# Varying a minibinder against a DUF7693 domain-containing protein

The binder covered a surface of the DUF7693 domain-containing protein where helices and loops came together. Leucine, valine and tryptophan side chains offered hydrophobic footholds there, among glutamates and other polar residues.

Target sequence: MPPLTAREVYQQLRDAALEVRLLKRLDEQPEPGQIQVDIEGWLLTLDFEGTRLRHCQHCQSPDGREGVLDSWQRYGTDPVSLLSTWELAQIERLSTALTQ

Starting minibinder, 92 residues: HLSRKEFEELVYRIAKKHLTKMLRRFGISEARIELKVDAASYAYVHSPSPEEFRKLVVTILVKLAEMLGLSVEEMRKAAEEFVDAFLKEIGN

Computed backbone of the complex, before any changes:
Amino acid sequence: MPPLTAREVYQQLRDAALEVRLLKRLDEQPEPGQIQVDIEGWLLTLDFEGTRLRHCQHCQSPDGREGVLDSWQRYGTDPVSLLSTWELAQIERLSTALTQ
Amino acid sequence: HLSRKEFEELVYRIAKKHLTKMLRRFGISEARIELKVDAASYAYVHSPSPEEFRKLVVTILVKLAEMLGLSVEEMRKAAEEFVDAFLKEIGN
């Protein structure tokens, strides 16, 4: 299966930022500073520095396609870098706060 | 003629006026209302058409109603009324 593009992952984050799609924080924390989220079947591992989102380390779509940070950065992109300042702030809020 | 920032502030002000009035009738907290005003404002500025704006806002508010255990039918109707009032005032 072809890997997920940074723009495909960005689109899920944008929809979550608008709260058009529900973002749920999962209980797993693979490493300090990593938060796993579920955006209506899209599974993302997000790298945080404190309360600031820095990167999307990994994403799996509902159909099993995957993308990883190393792969996206090879093309000079990162799903998180595609977010506007407003979108980024919304994801940070939704990922680190209690349920909205 | 408005700058980008002035236009975004106008959009926010009009969205806040209409959406706050509407969401208070559902007993929604001021904090949640502010978040929805932000989201609706962002959606208007970044949607390619009034039709896409309407779709996004109705979805956002219906999802809020589902989350809070409120009537989806009543919220959908109120959301359409909000969009109509907003678009009329902003000039679309």

The binder's second helix lay against target Glu19 and the stretch from Ser84 to Gln100, while its third helix met target Leu18, Val20, Glu40 and Gln100. All structures and effects on binding were computed from a model of the interface, and none was measured.

Each round made one mutation in the incumbent, the best design up to that point, and compared the variant with it.

## Round 1: D38Y

Binder Asp38, on the second helix, rested against target Trp86 before it was changed to tyrosine. The mutation was predicted to destabilize the complex severely. The variant could not be placed reliably on the target, perhaps because an aromatic ring needed more room than the tryptophan left.

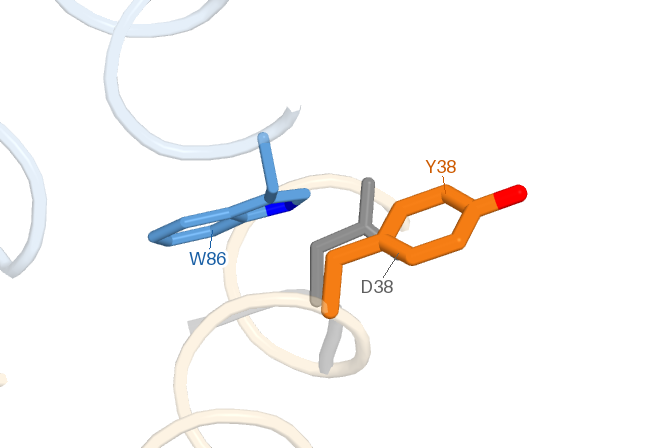
D38Y beside target Trp86, with the old side chain in gray, the new one in orange and target residues in blue. The close-ups each come from a single predicted structure, whose polar contacts are dashed; some don't hold up in repeat predictions, and the text doesn't count them.

## Round 2: K36E

This mutation reversed the charge of binder Lys36, which formed a salt bridge from the second helix to target Glu19. Predicted affinity fell sharply, and no dependable binding arrangement emerged. An attraction had probably become a repulsion between carboxylates.

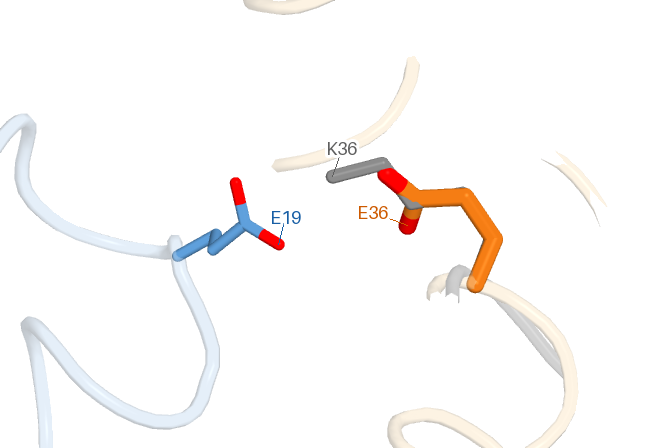
K36E near target Glu19, with the variant laid onto the incumbent's pose.

## Round 3: Y42E

Glutamate replaced binder Tyr42, a second-helix residue that packed against target Trp86 and Glu87 and hydrogen-bonded to Ser84 and Glu87. A large loss of affinity was predicted, and the binder's position became uncertain. Losing the ring and bringing a negative charge toward target Glu87 could both have contributed.

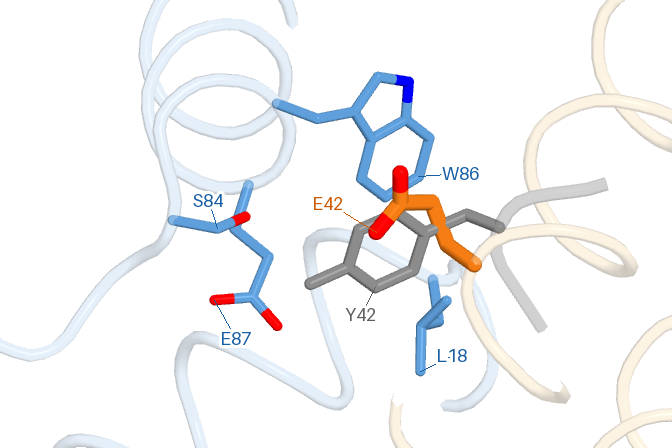
Y42E among target Leu18, Ser84, Trp86 and Glu87.

## Round 4: A39W

Binder Ala39, also on the second helix, only grazed target Leu18 and Trp86. Replacing it with tryptophan was predicted to destabilize the complex greatly. With no trustworthy structure to inspect, the simplest inference was that the rigid indole overfilled the space around the alanine.

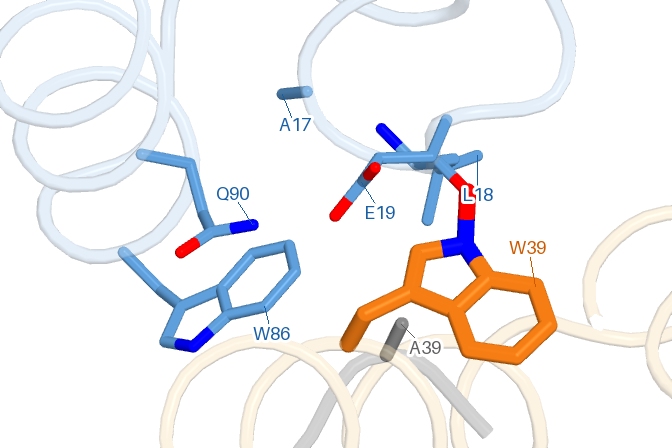
A39W with target Ala17, Leu18, Glu19, Trp86 and Gln90.

## Round 5: A39N

The same binder alanine, in marginal contact with target Leu18 and Trp86, became asparagine. Predicted affinity rose, and this variant became the incumbent.

Asn39 hydrogen-bonded to the backbone of target Leu18 and to Glu19 and Gln90. A side-chain amide can both donate and accept hydrogen bonds, and this compact one seemed to link polar groups that a methyl could not engage.

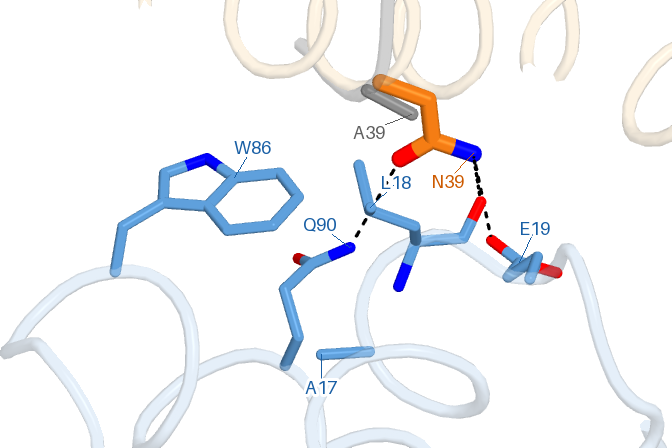
A39N with target Ala17, Leu18, Glu19, Trp86 and Gln90.

## Round 6: K63G

With A39N carried forward, glycine replaced binder Lys63, the third helix's salt-bridge partner for target Glu40. The complex was predicted to be far less stable, and its geometry was unresolved. Glycine removed the charge and may also have loosened the helix, effects that this mutation could not separate.

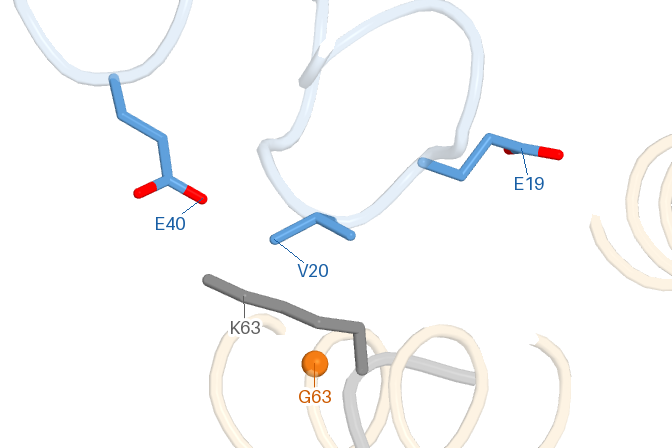
K63G near target Glu19, Val20 and Glu40.

## Round 7: R32E

Binder Arg32, on the second helix, was changed to glutamate. It had hydrogen-bonded to the backbone of target Gln100 in the starting design but only brushed that residue in the incumbent. Predicted affinity was essentially unchanged, so arginine stayed. Glu32 sat near the like charge of target Glu19, and the contacts did not explain why this was tolerated.

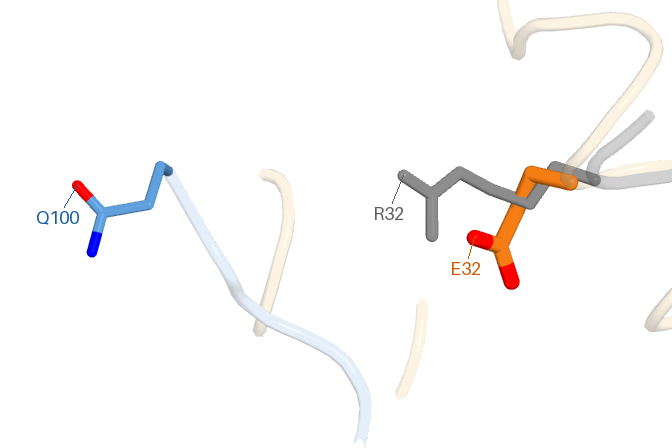
R32E beside target Gln100.

## Round 8: Y42K

Lysine took the place of binder Tyr42, which now lay against target Leu18 as well as Trp86 and Glu87 and still hydrogen-bonded to Ser84 and Glu87. Predicted affinity dropped steeply, with no reliable docking. A positive charge near target Glu87 apparently could not substitute for the ring and its hydroxyl.

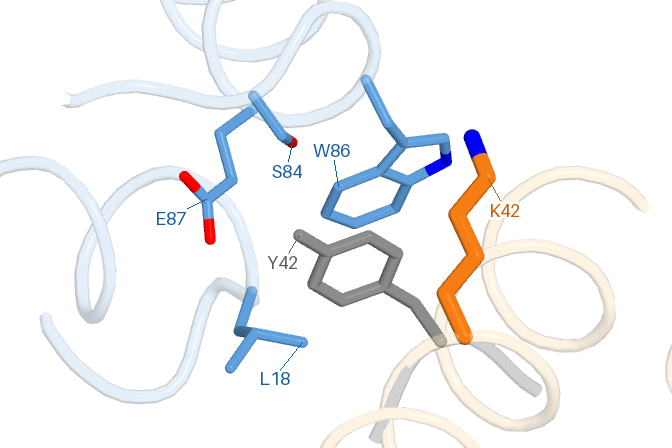
Y42K laid onto the incumbent's pose, with target Leu18, Ser84, Trp86 and Glu87.

## Round 9: D38S

In the incumbent, binder Asp38 both touched and hydrogen-bonded to target Trp86. Its mutation to serine was predicted to stabilize the complex, and D38S joined A39N in the new incumbent.

Ser38 kept the hydrogen bond without the packing, and binder Arg32 regained its bond to the backbone of target Gln100. Together with the tyrosine result, this suggested that a small polar group suited the site. Shedding a negative charge may also have helped.

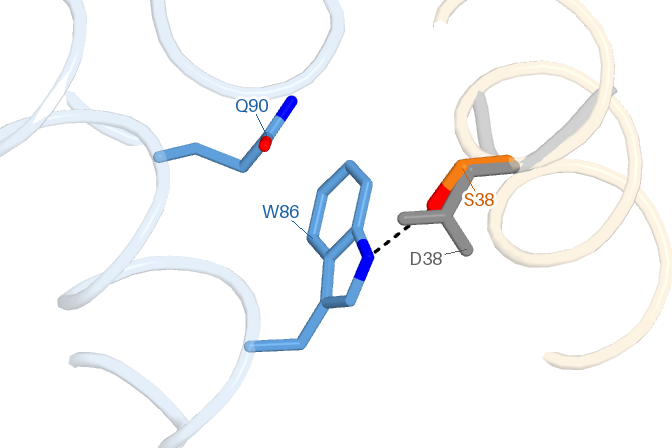
D38S beside target Trp86 and Gln90.

## Round 10: L56E

Binder Leu56, which leaned on target Val20 from the third helix, became glutamate. Predicted affinity held about level, and the incumbent was retained. Glu56 still packed against Val20 and formed a salt bridge with target Arg14, but it also approached target Asp15. The attraction and repulsion may have cancelled.

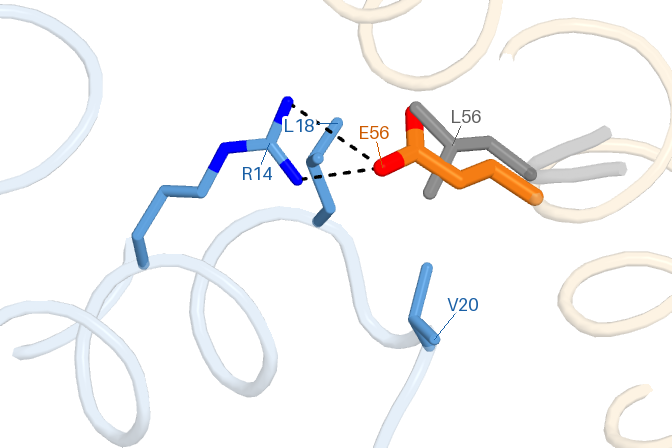
L56E with target Arg14, Leu18 and Val20.

## Round 11: L56S

Serine was next substituted for binder Leu56 at its contact with target Val20. This was predicted to destabilize the complex strongly, and the binder found no well-defined position. Leucine and glutamate both had enough carbon chain to reach the valine, whereas serine was probably too short and is also less favorable in a helix.

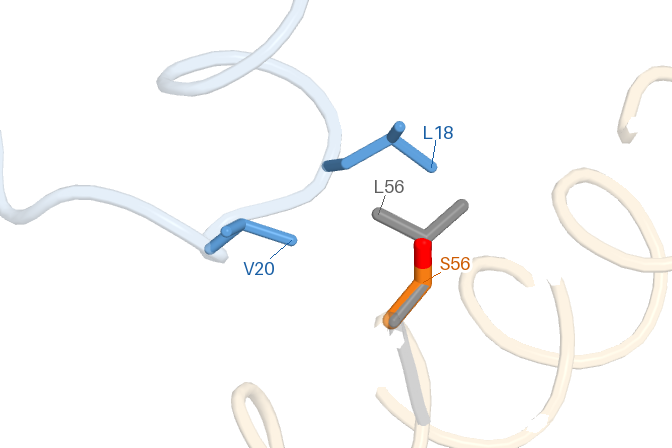
L56S laid onto the incumbent's pose, with target Leu18 and Val20.

## Round 12: Y42R

Arginine was tried in place of binder Tyr42, amid target Leu18, Ser84, Trp86 and Glu87. Predicted affinity fell far below the incumbent's, and no new contacts could be assigned with confidence. Although arginine has a flat, hydrogen-bonding end, its charge and flexible stem likely made it a poor mimic of tyrosine.

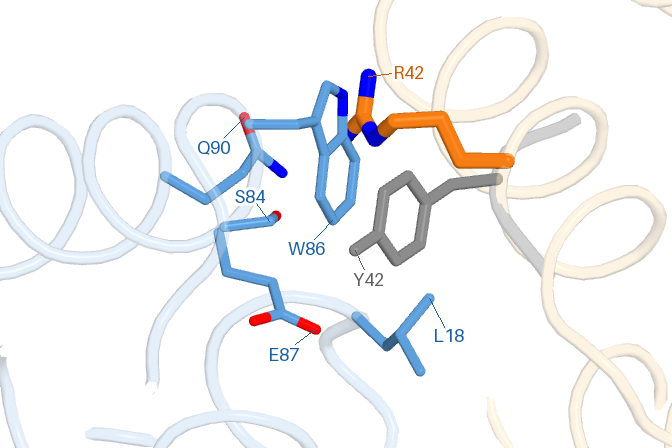
Y42R laid onto the incumbent's pose, with target Leu18, Ser84, Trp86, Glu87 and Gln90.

## Round 13: Y42W

Binder Tyr42, with its ring against target Leu18, Trp86 and Glu87 and its hydrogen bonds to Ser84 and Glu87, was exchanged for tryptophan. The predicted result was a much less stable complex of uncertain structure. Aromatic character alone seemed insufficient, since tryptophan is bulkier and lacks the hydroxyl.

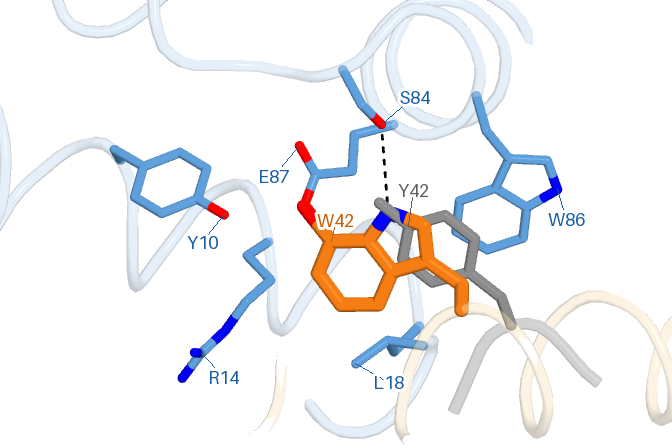
Y42W among target Tyr10, Arg14, Leu18, Ser84, Trp86 and Glu87.

## Round 14: T59F

Phenylalanine replaced binder Thr59, another third-helix residue touching target Val20. Predicted affinity declined drastically, and the model gave no convincing placement. Because binder Leu56 and Ile60 shared the same valine, there may have been no room for a phenyl ring, however hydrophobic.

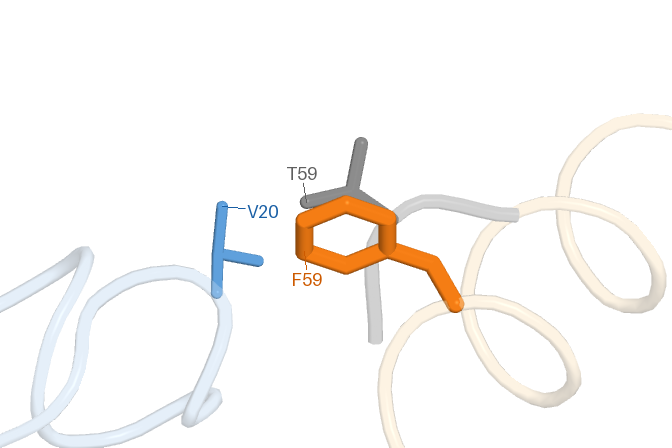
T59F beside target Val20.

## Round 15: K36H

Binder Lys36, still paired with target Glu19, was mutated to histidine. The change was predicted to destabilize the complex heavily and left the binding mode in doubt. Histidine is shorter than lysine and mostly uncharged at neutral pH, so, like glutamate earlier, it probably could not sustain the salt bridge.

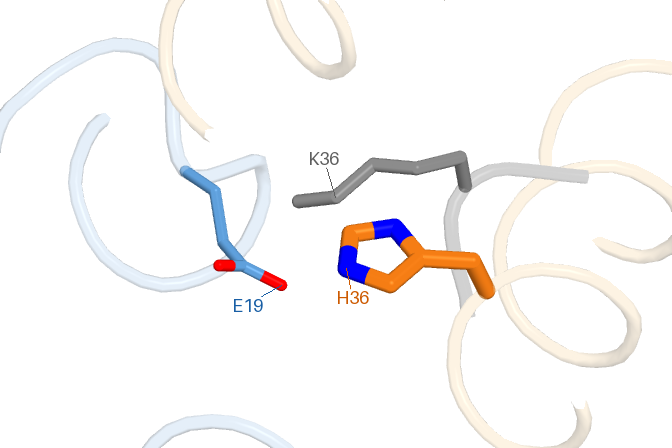
K36H near target Glu19.

## Round 16: I60V

Binder Ile60 sat against target Leu18 and Val20 from the third helix, and valine shortened it by one carbon. Predicted affinity fell, though less steeply than in the preceding round.

Val60 touched target Glu19 and Val20 but no longer Leu18. Binder Asn39 traded its hydrogen bonds to target Glu19 and Gln90 for packing against Leu18 and Trp86. Binder Thr59 lost contact with target Val20, while binder Leu56 gained contact with target Leu18. A small change in packing thus appeared to shift the interface enough to disturb polar contacts on the neighboring helix.

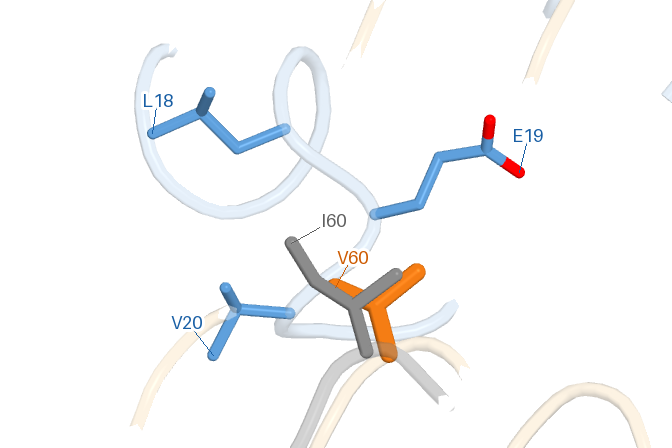
I60V with target Leu18, Glu19 and Val20.

## Round 17: N39R

Arginine replaced binder Asn39, which hydrogen-bonded to target Glu19, Gln90 and the backbone of Leu18. The mutation was predicted to destabilize the complex greatly.

Arg39 formed a salt bridge with target Glu19, bonded to the backbone of Ala17 and packed against Leu18, Glu19 and Trp86. However, it gave up the bonds to target Leu18 and Gln90 and came near the positive charge of target Arg93. Those costs, along with its bulk, plausibly outweighed the new contacts.

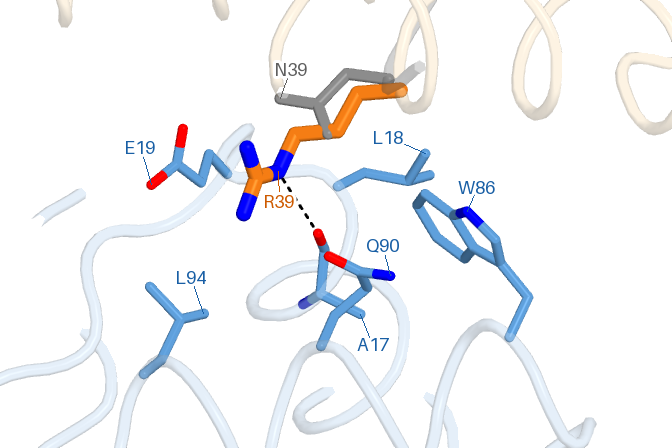
N39R with target Ala17, Leu18, Glu19, Trp86, Gln90 and Leu94.

## Round 18: N39T

Binder Asn39, linking the target's Leu18 backbone with Glu19 and Gln90, was changed to threonine. Predicted affinity fell by a wide margin.

Thr39 kept hydrogen bonds to target Glu19 and Gln90 and rested against Leu18 and Trp86, but the backbone bond was gone. Binder Arg32 also lost its bond to target Gln100. Arginine and threonine had both missed the Leu18 backbone, which suggested that reaching it was part of asparagine's advantage.

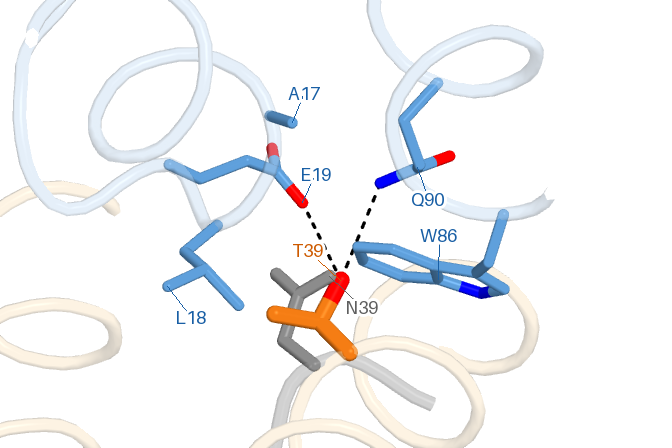
N39T with target Ala17, Leu18, Glu19, Trp86 and Gln90.

## Round 19: S47A

Binder Ser47, in a loop with no persistent target contact, became alanine. Predicted affinity stayed about the same, and the mutation was not kept. Alanine made no lasting contact either, consistent with a position outside the interface.

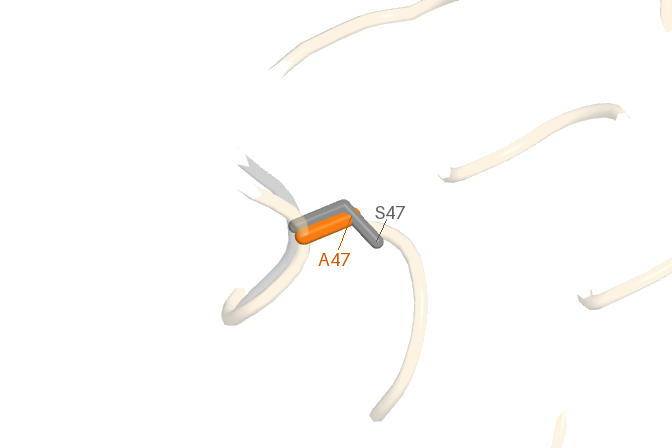
S47A, with no target residue close enough to be drawn.

## The resulting design

The best design overall was the incumbent from round 9, carrying A39N and D38S. Its predicted affinity was far above that of the starting design, and its interface was modelled with confidence.

Final sequence: HLSRKEFEELVYRIAKKHLTKMLRRFGISEARIELKVSNASYAYVHSPSPEEFRKLVVTILVKLAEMLGLSVEEMRKAAEEFVDAFLKEIGN

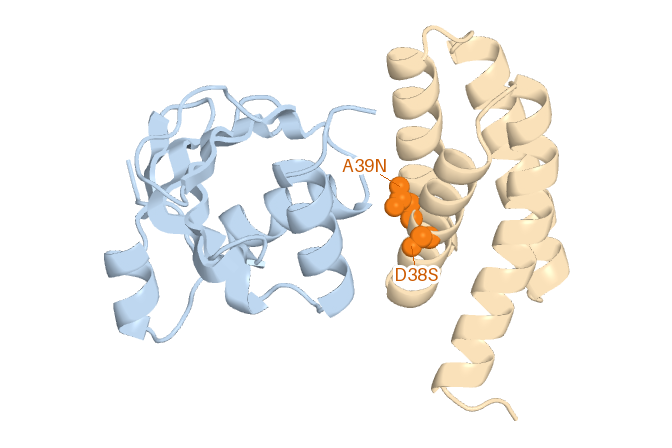
The whole final complex, with the target in pale blue, the binder in pale orange and the side chains that differ from the start as orange spheres.

## What this target wanted from a binder

On the binder's second helix, the predictions favored closely fitted polar groups. Asparagine at 39 connected the target's Leu18 backbone, Glu19 and Gln90, and a small, neutral serine at 38 bonded to target Trp86. Position 42 called for tyrosine, whose packing and hydrogen bonds to target Ser84 and Glu87 no tested replacement appeared to reproduce. Lysine at 36 supplied the positive partner for target Glu19.

On the third helix, they favored lysine at 63 opposite target Glu40 and a snug cluster around target Val20. That cluster comprised isoleucine at 60, a modest side chain such as threonine at 59, and one long enough to reach the valine at 56, where leucine and glutamate served about equally. Binder positions 32 and 47 each tolerated the one substitution tried.

The predictions argued against large rings at binder positions 38, 39 and 59, against losing either salt bridge, against replacing Tyr42 and against shortening 56 or 60. At 39, even polar substitutes with plausible contacts were predicted to bind far more weakly, so the favored side chain needed a matching length and shape as well as matching chemistry.